A helical minibinder against a bacterial thioredoxin

The surface that this binder covered was a compact patch, formed by a loop bearing a tryptophan and the helical stretch that follows it. The target was thiol reductase thioredoxin from Gammaproteobacteria, possibly one domain of the full protein, and the binder was a 67-residue miniprotein that met it with two helices. Nobody measured binding, so every structure and outcome described here is a computer prediction.

Target sequence: MTTGYPDFNPDYRDDAPTIVDVEAWAGYAILEFGASWCGHCLSAEPVIKNVLVDHPQLPHIRIADGRGKKLGRLFRVKLWPTLILLKDGQEIMRLVRPTRIAEVSDLLAVI

Starting binder: DERRERIRFLREIFRRALRIARKLERKMRRLKRQGKEDSEEYEDVYQQYREVFNFMEDLAYEIKELL

Predicted starting complex, target first:
Amino acid sequence: MTTGYPDFNPDYRDDAPTIVDVEAWAGYAILEFGASWCGHCLSAEPVIKNVLVDHPQLPHIRIADGRGKKLGRLFRVKLWPTLILLKDGQEIMRLVRPTRIAEVSDLLAVI
Amino acid sequence: DERRERIRFLREIFRRALRIARKLERKMRRLKRQGKEDSEEYEDVYQQYREVFNFMEDLAYEIKELL
């Protein structure tokens, strides 16, 4: 039961890509680390979506973080949500716990 | 106008949080049926449920203050 455009993102993915996979990516992408039960993540979701609708070609991958989650540790994620802007597999910027559309827009302004 | 927009925004977030709480509640029931209510897995899900519920209470309080 889904439209062609879901109202909510599904839960953060447990099947995260490996760091080797990520480093091989070309172009820009956003990694978002967090958890579906996190209040800051729930509050940030509509703010993030509002900006990303203007960037339909920008891959956006939501990754579950927490105890035993390797990718979040490799990116040294401390707080949720954390958005990491990648270029050719390398982090160029990050944004932690956004609350305003402008903050997310600013993250993407370097594209 | 801005107050009403804020209330609509908070209610939308509340609905999303409620969906998560229901999923966690179903998972707890499933684990209990499997005899795992004393497990670390059950305790983790219970703590996640508590965090969502507390967040929902905060949202409800903020909505009440805006009405």

On the binder's first helix, Phe9 rested against target Pro46, Ile13 against Leu42, and Ile20 against Ser36 and Trp37, while Arg16 and Lys23 formed salt bridges with target Glu45 and Asp11, respectively. On the second helix, Gln48, Glu51 and Val52 gathered around target Trp37, and Phe55 covered Gly39 and Leu42. Each mutant was built from and compared with the baseline, meaning the best design up to that point.

The first mutant changed Glu51 to Asp and Phe55 to Trp, and it came out far behind in the prediction. The binder no longer had a reliable placement on the target. A shorter Asp may have fallen short of target Trp37, or the bulky indole may have crowded Gly39 and Leu42, but the two effects could not be separated.

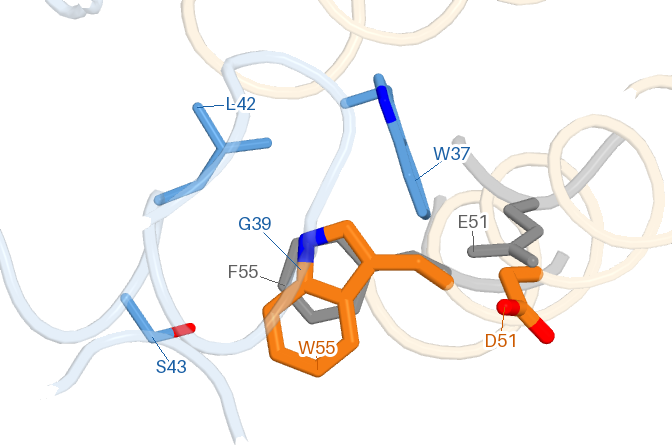
Glu51 to Asp and Phe55 to Trp near target Trp37, Gly39, Leu42 and Ser43, with old side chains gray, new ones orange and target residues blue. Only one of the repeated predictions is pictured each time, with dashes for its possible hydrogen bonds; the text follows the consensus of the predictions, so the two can differ.

Changing Phe9 to His left the modelled interaction about as strong as before. The binder shifted, and the more polar His kept no consistent contact where Phe had touched target Pro46. That contact apparently mattered little in this setting, and the baseline kept Phe.

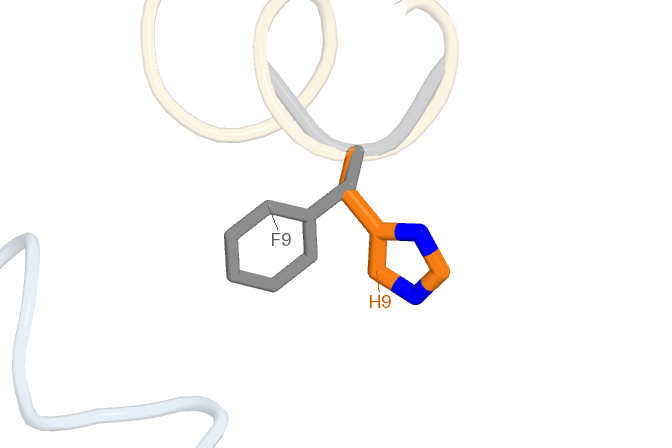
Phe9 to His, with the old binder laid onto the new pose and no target residue close enough to draw.

Glu51 to Arg came out level with the baseline and was not adopted. Both side chains lay against target Trp37 despite their opposite charges, which suggests that the ring was using their hydrocarbon stems more than their charged tips.

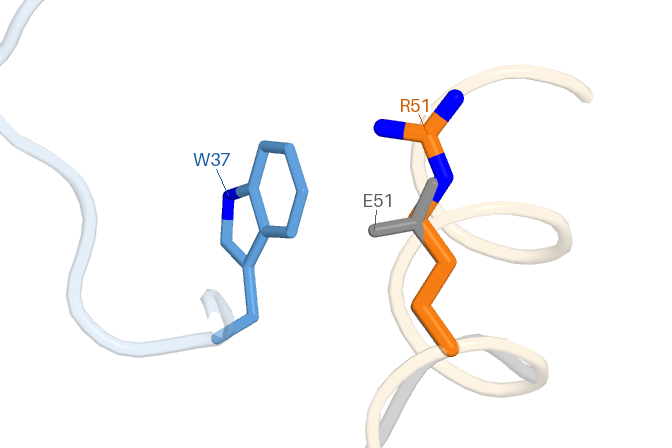
Glu51 to Arg beside target Trp37.

With Arg19 to Leu and Gln48 to Ile, the modelled interface deteriorated sharply, and the docking became uncertain. Arg19, on the first helix, had made no lasting target contact, whereas Gln48 had leaned on target Trp37. Branched Ile may have fitted the ring poorly, though a less direct effect of Leu19 was also possible.

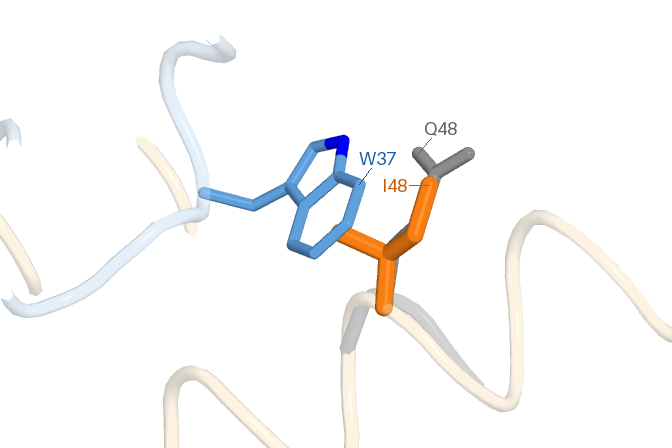
Gln48 to Ile near target Trp37, with the mutant laid onto the earlier design's pose.

Pairing Glu51 to Tyr with Phe55 to Gly made the modelled interaction much weaker. No dependable binding arrangement emerged. Gly removed the ring that had covered target Gly39 and Leu42, and it also tends to destabilize helices. Either effect could have contributed, as could the added bulk of Tyr51 beside target Trp37.

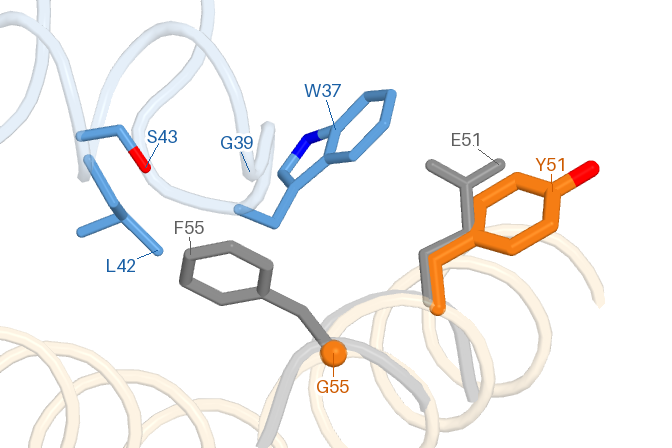
Glu51 to Tyr and Phe55 to Gly near target Trp37, Gly39, Leu42 and Ser43, laid onto the earlier design's pose.

Ala17 to Leu, in the first helix, came out far ahead in the prediction and became the baseline. Ala had only grazed target Leu42, but Leu reached both Leu42 and Gly39. Because glycine has no side chain, it leaves room that a partner can occupy, and Leu probably filled that space with nonpolar surface.

The binder also resettled. Phe9 gained a contact with target Ser43, and binder Asp44 now lay against target Arg67 and formed a salt bridge with it. Meanwhile Ile20 left target Ser36, Phe55 left Leu42, and the bridge from Lys23 to Asp11 broke. A single mutation had thus rearranged contacts well beyond its own position.

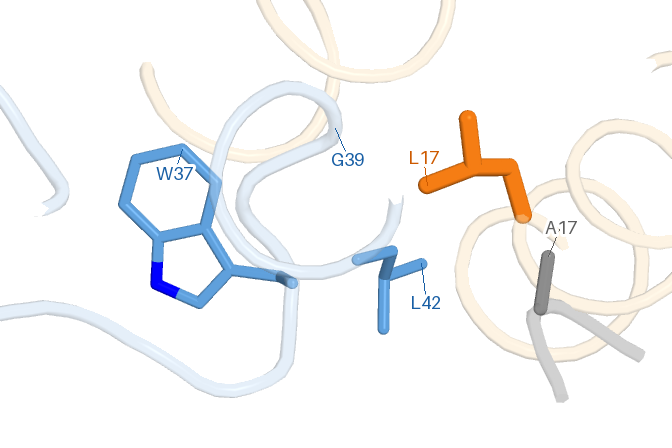
Ala17 to Leu beside target Trp37, Gly39 and Leu42.

Phe9 to His and Glu51 to Arg were next introduced together, and the mutant fell far behind in the prediction. Phe9 had been touching target Ser43 and Pro46, and Glu51 had been touching Trp37, but now the binder could not be placed with any confidence. Each mutation had been tolerated alone in the starting design, so either the combination or the altered pose may have mattered.

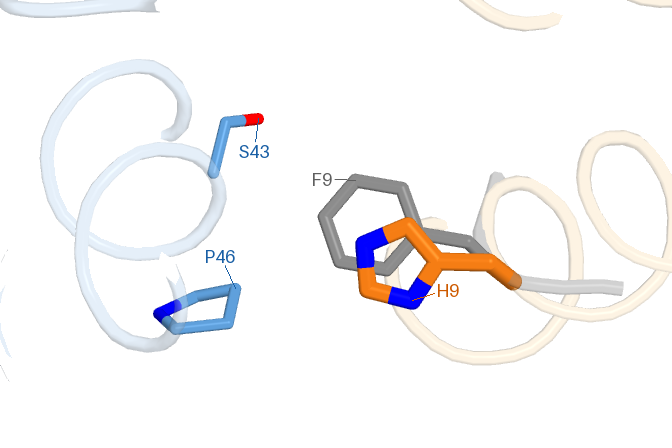
Phe9 to His near target Ser43 and Pro46, with the mutant laid onto the earlier design's pose.

Glu25 to Gln made no appreciable difference to the modelled interface. Neither residue engaged the target consistently from this first-helix position, so removing the charge presumably had little to disturb. The baseline stayed as it was.

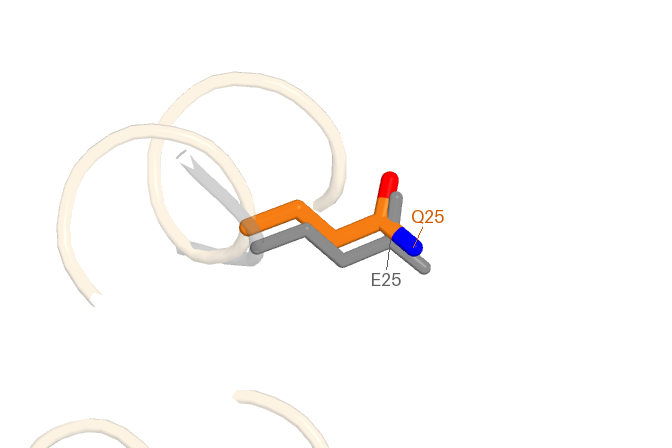
Glu25 to Gln, with no target residue near enough to draw.

The modelled interaction got weaker when Ile13 to Val was combined with Glu40 to Asp. Val13 still met target Leu42, and Asp40, on the second helix, brushed target Arg67 as lightly as Glu had. Both side chains lost a carbon while keeping their partners, so the contacts alone did not explain the decline.

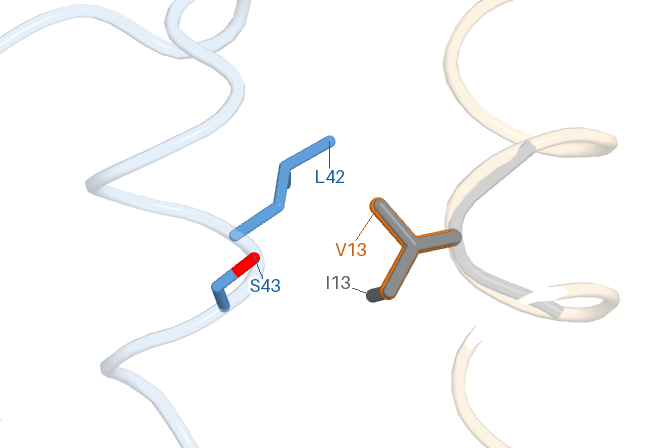
Ile13 to Val beside target Leu42 and Ser43.

On its own, Ile13 to Val also came out behind in the prediction, showing that this mutation was enough to cause a setback. The contact with target Leu42 survived, but the smaller Val probably filled the space less snugly. A contact can persist while its quality declines.

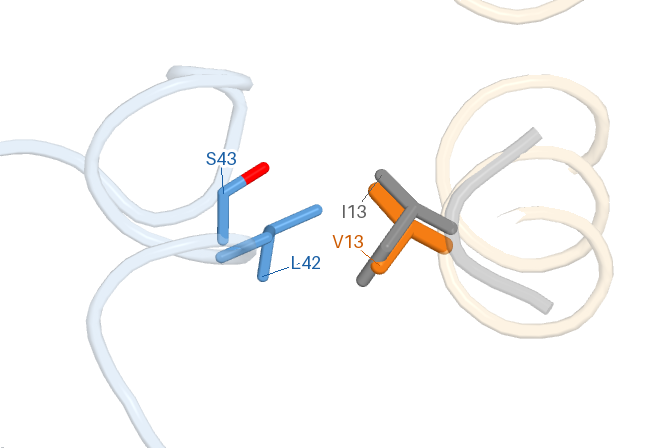
Ile13 to Val as a single mutation, near target Leu42 and Ser43.

Replacing Arg16 with Tyr caused the modelled interface to deteriorate. Arg had lain along target Leu42 and formed a salt bridge with Glu45. Tyr kept the Leu42 contact and made a hydrogen bond to the backbone of target Ser36, but the binder moved and Leu17 lost Gly39. The new bond seemingly could not repay the loss of the charge pair and that packing.

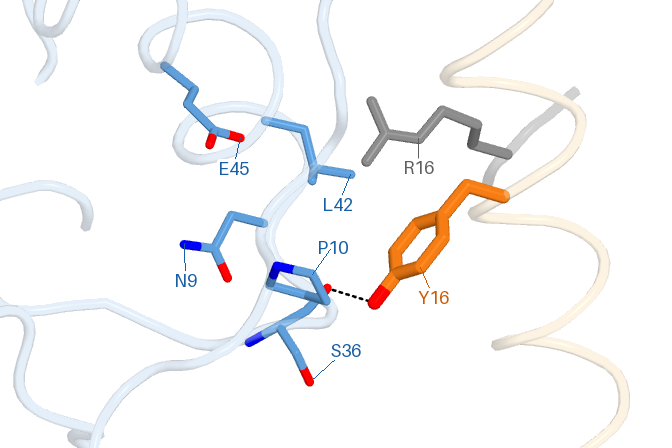
Arg16 to Tyr among target Asn9, Pro10, Ser36, Leu42 and Glu45.

A mutant carrying Leu17 to Lys and Phe55 to Ile had a far weaker modelled interaction, with no trustworthy pose. In the baseline, Leu17 covered target Gly39 and Leu42, and Phe55 covered Gly39 and His40. Burying a charge at position 17 would be costly, and Ile lacks the flat face of Phe, so either mutation could have spoiled the fit around the glycine.

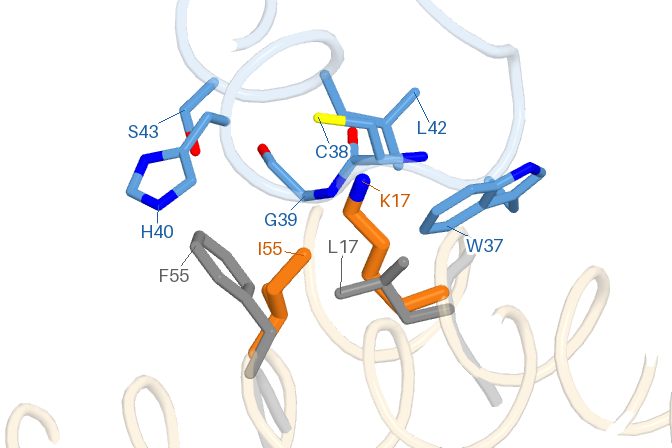
Leu17 to Lys and Phe55 to Ile around target Gly39, His40 and Leu42, laid onto the earlier design's pose.

Ile13 to Val together with Arg16 to Lys ended up behind the baseline in the prediction. Val13 only skimmed target Leu42 and Ser43. Lys16 stayed against Leu42 but made no salt bridge to Glu45, perhaps because it has less reach than Arg. Since Val13 had already been unfavorable alone, the share due to Lys remained unclear.

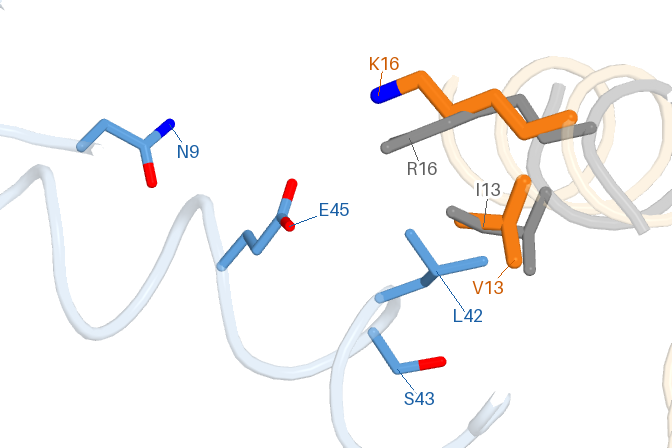
Arg16 to Lys and Ile13 to Val near target Asn9, Leu42, Ser43 and Glu45.

After Leu24 to Lys and Phe55 to Tyr, the modelled interface improved, and both mutations entered the baseline. Leu24, on the first helix, had had no regular target partner, whereas the longer Lys reached target Trp37. Tyr55 preserved the ring contacts with Gly39 and His40 and added a hydrogen bond to target Ser43. Both gains were chemically plausible, and neither could be credited alone.

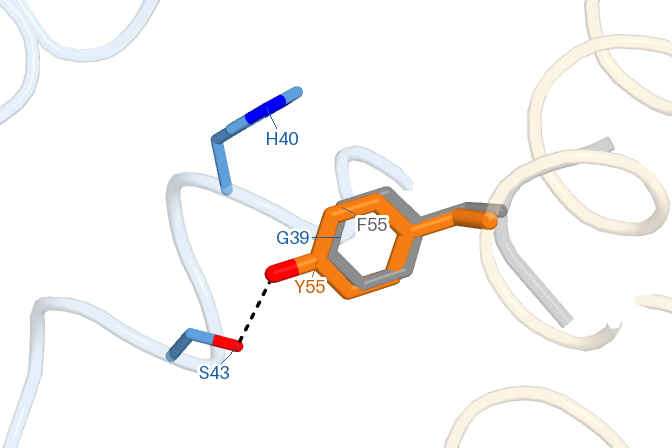
Phe55 to Tyr beside target Gly39, His40 and Ser43.

Asp44 to Tyr with Val52 to Ile left the strength of the modelled interaction essentially unchanged, so neither was kept. Tyr44 still lay against target Arg67, exchanging the salt bridge for a hydrogen bond to its backbone, and Ile52 touched target Trp37 as Val had. This arginine may accept more than one kind of partner, although opposing effects of the two mutations could have cancelled.

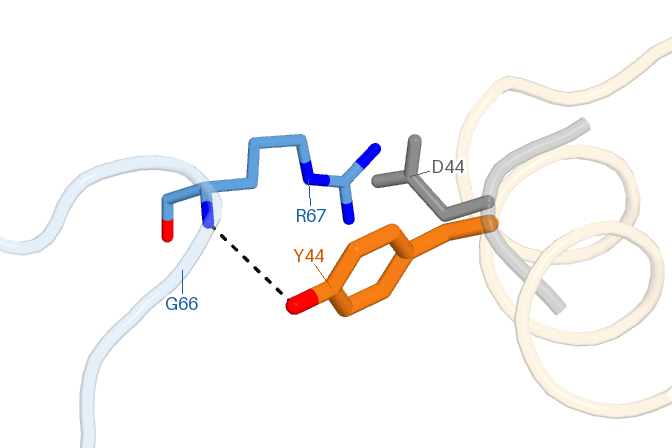
Asp44 to Tyr near target Gly66 and Arg67.

Combining Phe9 to His and Tyr55 to Phe weakened the modelled interaction, and the baseline stood. His9 retained target Pro46 but lost Ser43, while Phe55 retained Gly39 and His40 but had no hydroxyl to bond with Ser43. Both holds on that serine vanished together, which may explain the decline without showing which mattered more.

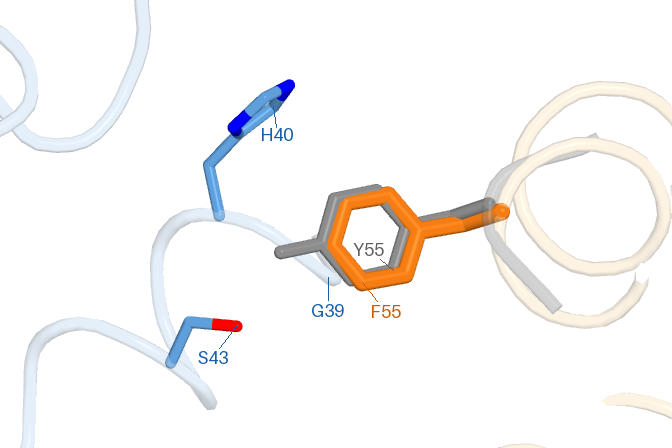
Tyr55 to Phe near target Gly39, His40 and Ser43.

The best design overall therefore carried Ala17 to Leu, Leu24 to Lys and Phe55 to Tyr. It came out far ahead of the starting binder in the prediction, and its interface was modelled with confidence.

Final binder: DERRERIRFLREIFRRLLRIARKKERKMRRLKRQGKEDSEEYEDVYQQYREVFNYMEDLAYEIKELL

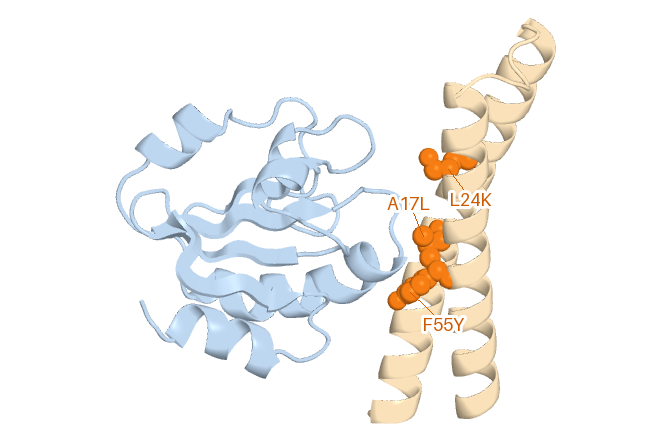
The whole final complex, with the target pale blue, the binder pale orange and the side chains that differ from the start as orange spheres.

For this target, the predictions favored close nonpolar packing over Gly39 and Leu42, supplied most clearly by binder Leu17 and by Ile rather than Val at position 13. They favored Arg16, whose stem lay on target Leu42 while its tip paired with Glu45. The best design also placed Tyr55 over target Gly39 and His40 with a hydrogen bond to Ser43, and Phe9 against Ser43 and Pro46. Target Trp37 was enclosed by binder Ile20, Lys24, Gln48, Glu51 and Val52, a mix of nonpolar groups and long polar side chains. Binder Asp44 paired with target Arg67, though that salt bridge appeared replaceable.

The predictions argued against shortening Ile13 or exchanging Arg16 for Tyr. With less certainty, because these mutations came in pairs, they also discouraged a charge at position 17, Ile at position 48, His at position 9 once Leu17 was present, and anything other than a Phe-sized or Tyr-sized ring at position 55.